The target is the methylated-DNA-[protein]-cysteine S-methyltransferase DNA binding domain-containing protein from Actinomycetes.

Target sequence: MELPDHADAVLSVVESIPPGRVMSYGAIADVVRAQGGVASARSVGTVMARYGGMVCWYRVVNSVGRTPLGHELRARALLAAEGVPFRGDRVDMRAAAWYPED

Starting nanobody sequence: EVQLAESGGGLVEPGGSLRLSCAASGRISSILLMGWGRQAPGKQRELVATIKENGIASYVDSVKGRFTISRDNAKNTVYLQMNSLKPEDTAVYYCNAAFVDTSGEHGVSWGQGTQVTVSS

The predicted pose of the binder on its target:
């Protein structure tokens, strides 16, 4: 599939998230910018809304661990199956947040 | 309610291969994800591999290139092909699934486990 360069950059970062871990929209944007791209938490969110079905979209949460809007129960089940801990309705970001190493 | 049954464990020499299977049964509307975890003696359970309903697979780094996860959606069955086995892979391997049951409820189940032993 041929994707816009921005979407491909974002989805590549999401594909690198190991099972059992999550990244925030802002952290993904940081990685894309560190690779020389242009990104924001909002633009990552737009890519995920449009193309997220191609990747493990449920591993992308906001900075306080809220699962994707409109898919909360589905995302929770998927993350729970991967052993991701929750505090209430939010992912425990201290335990599960991940950032790629060089 | 969803039950998981693993099979395919055993004793194998280093460098050998095994194929694990796990079938889900019960009141299943859909299975969103299936996967494998493992637990060695004295260690915490660790995730090994997952595969989504649409076939997207993920692996932890320690097994990439050696293990392959696949699923047969018609049989609600997940497989783990384990090649180039090492003594470090010795563990009880547990199947899991994230599912929606026939009542529309979301849930997660784990199997009973199957022993894999890699020794010379």
């Amino acid at each position: 599939m041929e994707l816009p360069d921005h979407a491909d950059a974002v989805l590549s970062v999401v594909e690198s998230i190991p099972p059992g871990r999550v990244m925030s929209y802002g952290a993904i944007a940081d990685v894309v910018r560190a690779q020389g791209g242009v990104a924001s938490a909002r633009s990552v969110g737009t890519v995920m809304a449009r193309y997220g079905g191609m990747v493990c979209w449920y591993r992308v949460v906001n900075s306080v661990g809220r699962t994707p809007l409109g898919h909360e129960l589905r995302a929770r089940a998927l993350l729970a199956a991967e052993g991701v801990p929750f505090r209430g309705d939010r992912v425990d970001m201290r335990a599960a947040a991940w950032y790629p190493e060089d | 309610e969803v039950q998981l049954a693993e099979s395919g464990g055993g004793l194998v020499e280093p460098g050998g291969s095994l194929r694990l299977s796990c079938a889900a049964s019960g009141r299943i509307s859909s299975i969103l994800l299936m996967g494998w975890g493992r637990q060695a003696p004295g260690k915490q359970r660790e995730l090994v591999a997952t595969i989504k309903e649409n076939g997207i697979a993920s692996y932890v780094d320690s097994v990439k290139g050696r293990f392959t996860i696949s699923r047969d959606n018609a049989k609600n069955t997940v497989y783990l092909q384990m090649n180039s086995l090492k003594p470090e892979d010795t563990a009880v391997y547990y199947c899991n699934a994230a599912f929606v049951d026939t009542s529309g409820e979301h849930g997660v189940s784990w199997g009973q486990g199957t022993q894999v032993t890699v020794s010379s």

All structures and binding outcomes here come from computer prediction, not from measurement.

## Step 1: position 106 in CDR3

The nanobody's His106 (numbered sequentially along the chain) rests against Leu73, Arg74 and Ala77 on a target helix. What does His106→Tyr do to predicted binding?

It greatly enhances it, and this variant becomes the incumbent, the best design so far. Tyrosine meets the same residues, so its larger ring probably covers this largely nonpolar patch more fully.

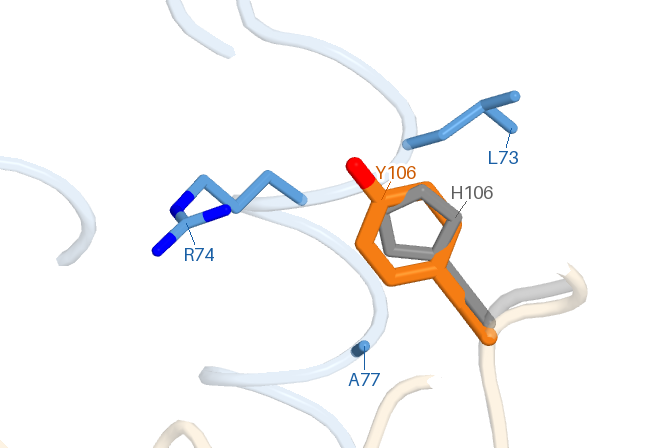
His106→Tyr, with the old side chain in gray, the new one in orange and the target's Leu73, Arg74 and Ala77 in blue. Throughout, dashed lines are the polar contacts of just the one model drawn; the description keeps to bonds found in a majority of the models.

## Step 2: position 33 in CDR1

The binder's Leu33 lies against the target's Leu78. Is Leu33→Met a predicted gain, a loss or neither?

A loss. Methionine also reaches the target's Glu82, and the binder's Asn96 settles against Ala81. However, CDR2 loses hydrogen bonds to the target's Arg59 and Val55 backbone, along with packing on Val55. The longer side chain may unsettle that neighbouring loop.

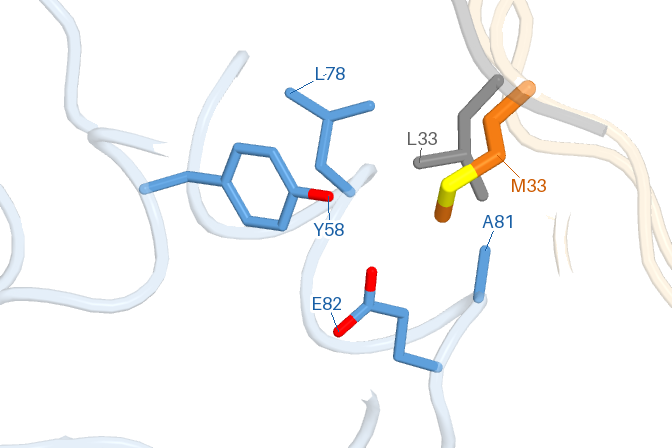
Leu33→Met with the target's Tyr58, Leu78, Ala81 and Glu82.

## Step 3: position 108 in CDR3

The binder's Val108 sits on the target's Ala77, Ala80 and Ala81. Is the binder predicted to bind better with Val108→Ile?

No, far worse. Isoleucine and the binder's Ala98 both lose touch with Ala77, although its Thr50 picks up the target's Pro19. Alanines make a flat helix face, and the extra carbon may prop CDR3 away from it.

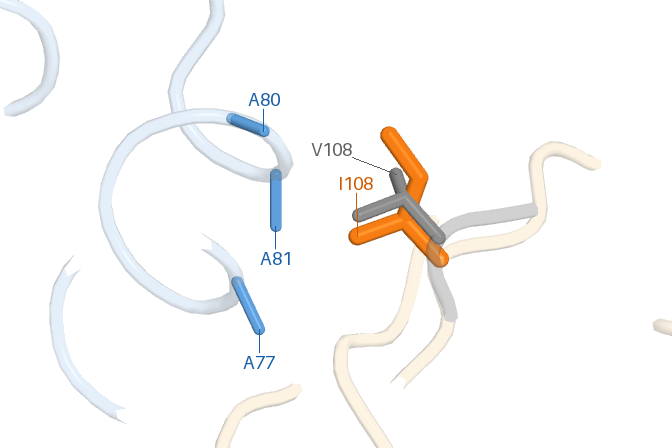
Val108→Ile with the target's Ala77, Ala80 and Ala81.

## Step 4: position 30 in CDR1

The binder's Ser30 has no lasting contact with the target. How does modelled binding respond to Ser30→Glu?

It improves, and Glu30 joins Tyr106 in the incumbent. Glutamate forms a salt bridge with the target's Arg74. That charge pairing seems to outweigh a hydrogen bond lost between the binder's Lys52 and the target's Val55 backbone.

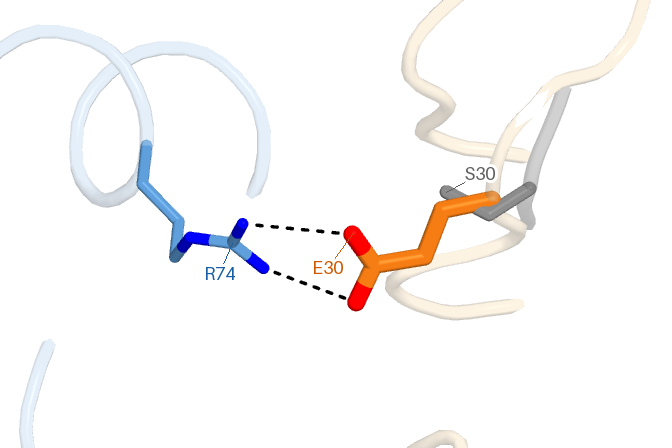
Ser30→Glu with the target's Arg74.

## Step 5: position 58 in CDR2

The binder's Ser58 touches the target's Pro19 and hydrogen-bonds to its Arg59. Does Ser58→Pro bring a predicted gain or loss?

A large loss, and the binder can no longer be placed reliably. Proline has no hydroxyl to offer Arg59, and its ring may also distort the binder's backbone.

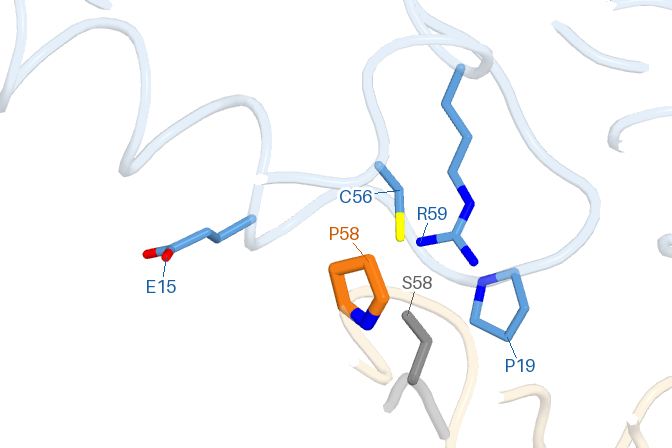
Ser58→Pro laid onto the earlier design's pose, with the target's Glu15, Pro19, Cys56 and Arg59.

## Step 6: position 54 in CDR2

The binder's Asn54 only grazes the target's Gly53. Is binding expected to be better with Asn54→Gln?

No, worse. Glutamine finds no consistent partner. So faint a contact hardly explains the drop, though asparagine may better suit the loop's turn.

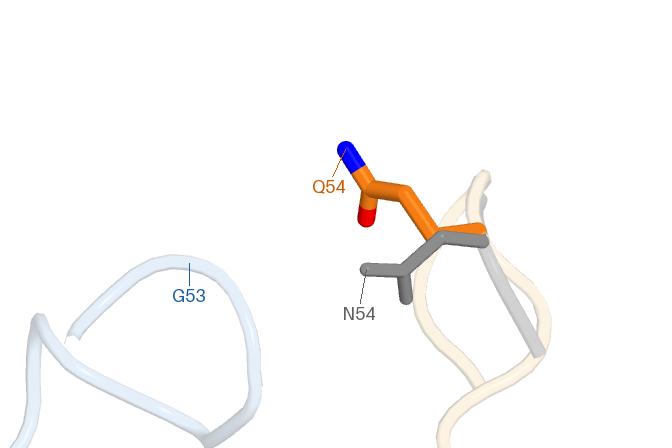
Asn54→Gln with the target's Gly53.

## Step 7: position 96 in CDR3

The binder's Asn96 hydrogen-bonds to the backbone of the target's Ala81. What is the predicted consequence of Asn96→Gln?

Reduced binding. Glutamine makes the same bond, so the contacts leave this unexplained. A longer, more flexible side chain may cost more to hold in place.

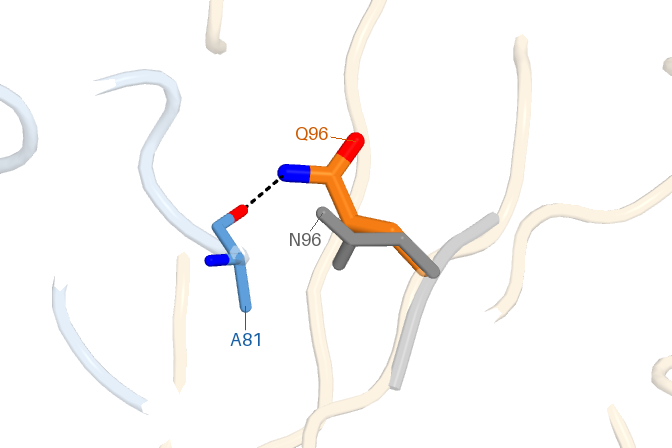
Asn96→Gln with the target's Ala81.

## Step 8: position 58 in CDR2

The incumbent's Ser58 meets the target's Pro19 and bonds to Arg59. Gain or loss in computed binding from Ser58→Ala?

A large loss. Alanine keeps Pro19 but cannot make the hydrogen bond. The binder's Lys52 also leaves the target's Tyr58, and its Ile56 leaves Val55, which suggests that the hydroxyl anchors much of CDR2.

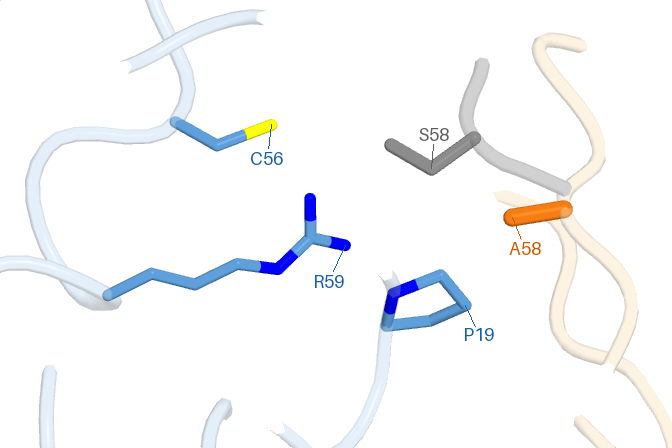
Ser58→Ala with the target's Pro19, Cys56 and Arg59.

## Step 9: position 106 in CDR3

The binder's Tyr106 covers the target's Leu73, Arg74 and Ala77. Does Tyr106→Trp make for better predicted binding?

No, much worse, and no trustworthy arrangement of the complex emerges. Tryptophan's fused rings may be too wide for a site that accommodates a single ring.

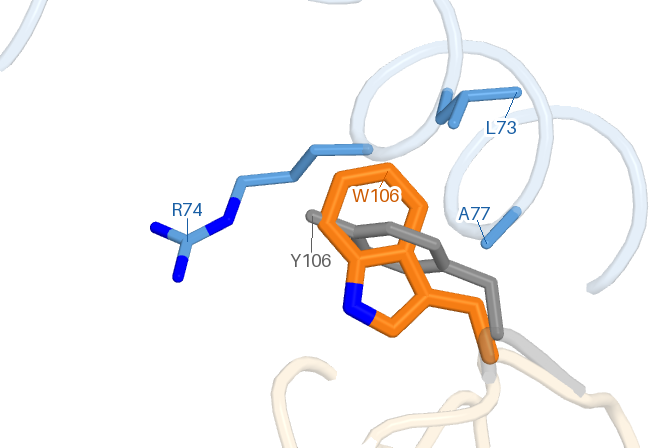
Tyr106→Trp with the target's Leu73, Arg74 and Ala77.

## Step 10: position 30 in CDR1

The binder's Glu30 pairs with the target's Arg74. What happens to modelled binding with Glu30→Arg?

It falls sharply. Two positive charges now sit close together and probably repel. The target's Leu78 trades the binder's Leu32 for Ala98, and the bond from the binder's Lys52 to the Val55 backbone returns without making up the difference.

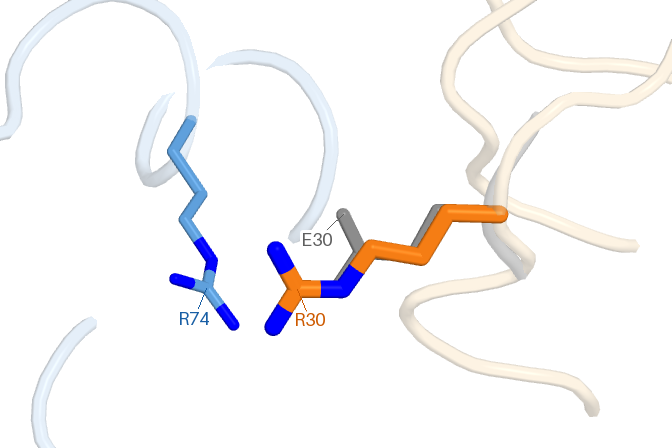
Glu30→Arg with the target's Arg74.

## Step 11: position 106 in CDR3

The ring of the binder's Tyr106 spans the target's Leu73, Arg74 and Ala77. Is Tyr106→Met expected to be a gain or a loss?

A large loss. Methionine misses Ala77, as the binder's Val108 now does too, and its Leu32 comes off Arg74. Being hydrophobic seems insufficient here: a flat ring of the right size probably supports the surrounding contacts.

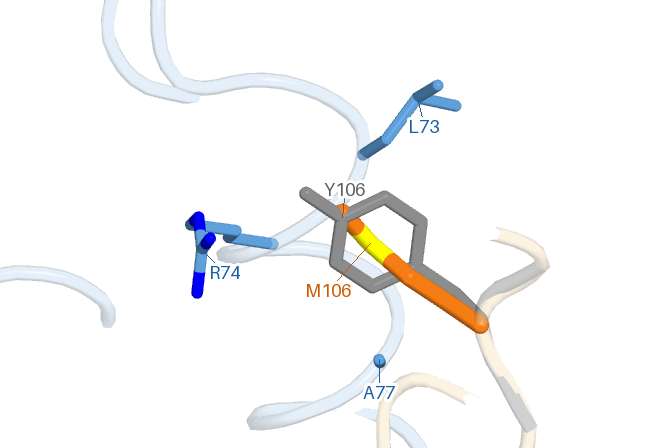
Tyr106→Met with the target's Leu73, Arg74 and Ala77.

## Step 12: position 98 in CDR3

The binder's Ala98 nestles against the target's Ala77. Does the model favor Ala98→Ile?

No, predicted binding is far worse, and the binder's position becomes uncertain. Alanine against alanine implies a close approach, likely leaving no room for a branched side chain.

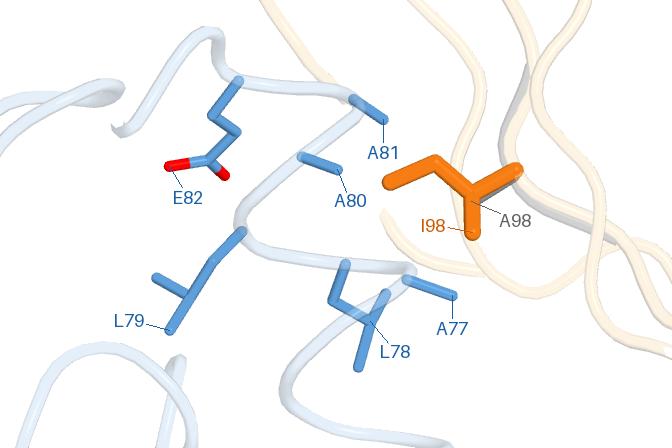
Ala98→Ile laid onto the earlier design's pose, with the target's helix from Ala77 to Glu82.

## Step 13: position 108 in CDR3

The binder's Val108 contacts the target's Ala77, Ala80 and Ala81. How does Val108→Leu affect computed binding?

It greatly reduces it, leaving no dependable model of the complex. Like isoleucine, leucine is a carbon larger than valine, which again points to limited space.

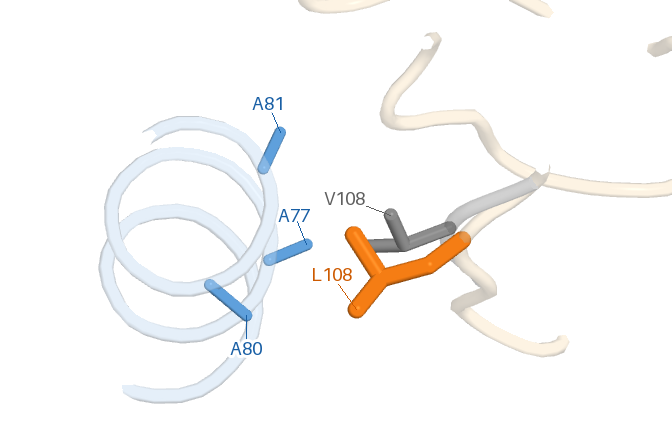
Val108→Leu laid onto the earlier design's pose, with the target's Ala77, Ala80 and Ala81.

## Step 14: position 52 in CDR2

The binder's Lys52 leans on the target's Cys56 and Tyr58. Predicted gain or loss from Lys52→Leu?

A gain, so the incumbent now carries Leu52 alongside Glu30 and Tyr106. Leucine keeps Tyr58 and gives up Cys56, while the binder's Leu33 gains the target's Glu82. Lysine had no salt bridge here, so leucine plausibly supplies the packing without the cost of shielding a charge from water.

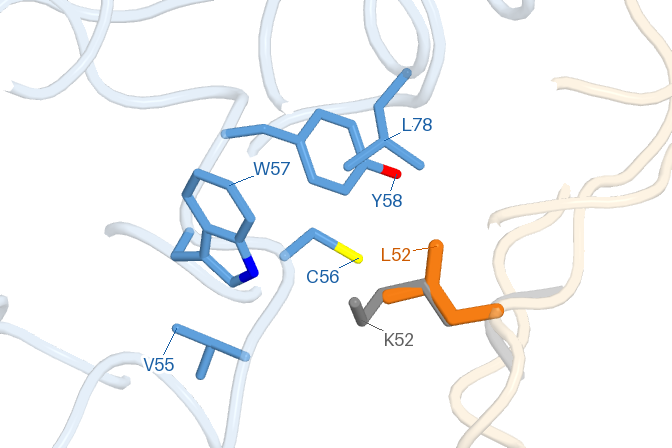
Lys52→Leu with the target's Val55, Cys56, Trp57, Tyr58 and Leu78.

## Step 15: position 108 in CDR3

The binder's Val108 now rests on the target's Ala80 and Ala81. Is modelled binding better with Val108→Tyr?

No, far worse. Tyrosine touches both alanines, the binder's Thr50 gains a hydrogen bond to the target's Arg59, and its Ala98 reaches Leu78. These contacts do not explain the result, but every larger residue tried here fares poorly, suggesting crowding.

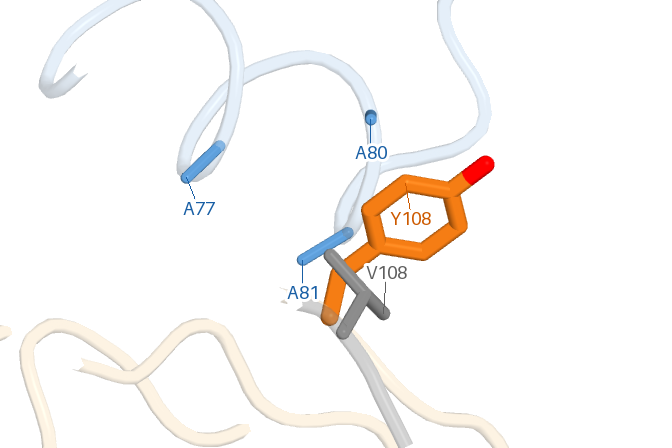
Val108→Tyr with the target's Ala77, Ala80 and Ala81.

## Step 16: position 33 in CDR1

The binder's Leu33 fits against the target's Leu78 and Glu82. What does Leu33→Lys mean for predicted binding?

Reduced binding. Lysine keeps both contacts and adds a salt bridge to Glu82 and a hydrogen bond to the Leu78 backbone, while the binder's Ala98 gains Leu78. The new bonds may not repay burying a charge. As with methionine, a long, flexible chain seems to fit less well than leucine.

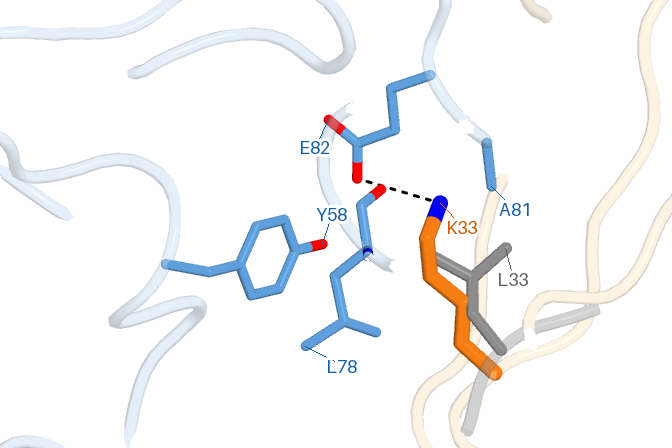
Leu33→Lys with the target's Tyr58, Leu78, Ala81 and Glu82.

## Step 17: position 98 in CDR3

The methyl group of the binder's Ala98 touches the target's Ala77. Should we expect a gain or a loss from Ala98→Ser?

The prediction is a large loss. Serine replaces the packing with a hydrogen bond to the Ala77 backbone. In this tight, nonpolar spot, a hydroxyl probably gives up more in leaving water than it recovers.

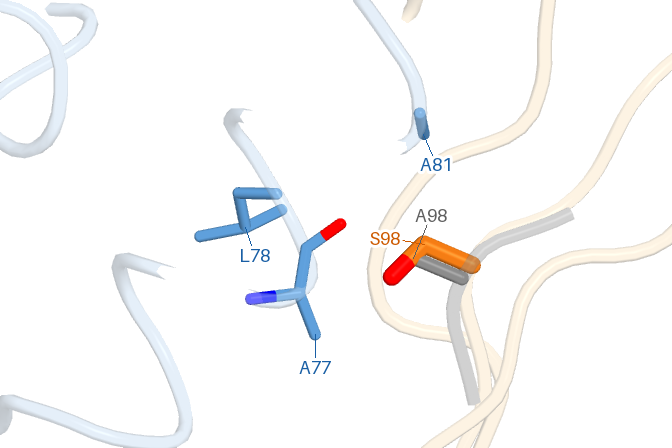
Ala98→Ser with the target's Ala77, Leu78 and Ala81.

## Step 18: position 58 in CDR2

The binder's Ser58 lies beside the target's Pro19, bonded to Arg59. Is the binder computed to bind better with Ser58→Val?

No, much worse. Valine presses against both residues but forms no hydrogen bond. Proline, alanine and valine all lack serine's hydroxyl, the likeliest common cause of their losses.

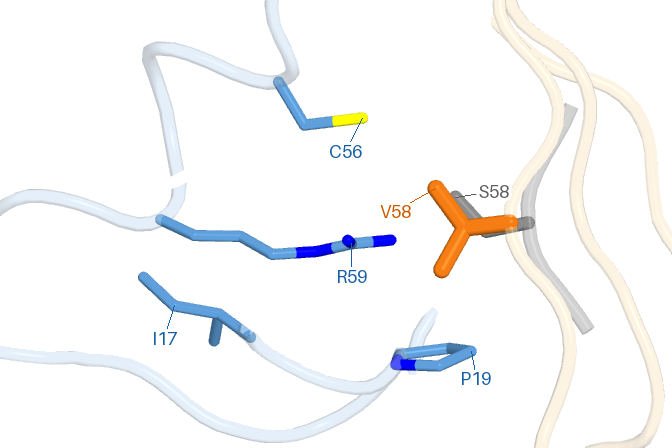
Ser58→Val with the target's Ile17, Pro19, Cys56 and Arg59.

## Step 19: position 59 in CDR2

The binder's Tyr59 just brushes the target's Pro19. What effect is Tyr59→Leu predicted to have on binding?

About none, so the incumbent stays. Leucine makes the same glancing contact, and this side chain probably contributes little to the interface.

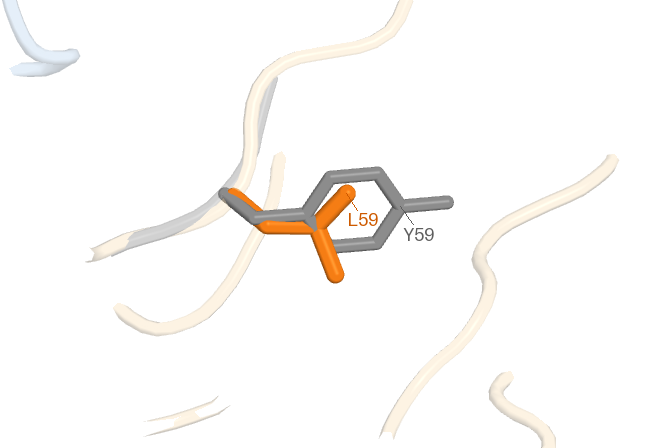
Tyr59→Leu, with no target residue close enough to be drawn.

## What this target wants from a binder

The best design carries Ser30→Glu + Lys52→Leu + His106→Tyr. It is predicted to bind far better than the start, with a confidently modelled interface.

Final nanobody sequence: EVQLAESGGGLVEPGGSLRLSCAASGRISEILLMGWGRQAPGKQRELVATILENGIASYVDSVKGRFTISRDNAKNTVYLQMNSLKPEDTAVYYCNAAFVDTSGEYGVSWGQGTQVTVSS

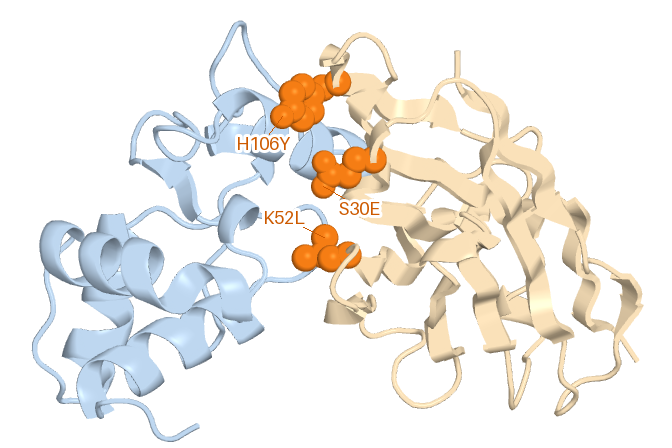
The whole final complex, with the target in pale blue, the binder in pale orange and the side chains that differ from the start as orange spheres.

Along the target's helical surface from Leu73 to Glu82, the predictions favor a close fit. In the binder's CDR3, that means tyrosine at 106, small nonpolar alanine at 98, valine at 108, and asparagine at 96 to bond with the target's Ala81 backbone. In CDR1, they favor glutamate at 30 opposite the target's Arg74 and leucine at 33 against its Leu78 and Glu82.

In CDR2, they favor leucine at 52 against the target's Tyr58, serine at 58 to bond with its Arg59, and asparagine over glutamine at 54. The binder's Leu32, Leu47, Thr50 and Ile56 also pack against the target, but their preferences are untested.

The predictions argue against extra bulk at binder positions 98 and 108, a hydroxyl at 98, tryptophan or methionine at 106, positive charge at 30, long flexible chains at 33, and removing the hydroxyl at 58. An added hydrogen bond or salt bridge appears to help only when the side chain also suits its surroundings.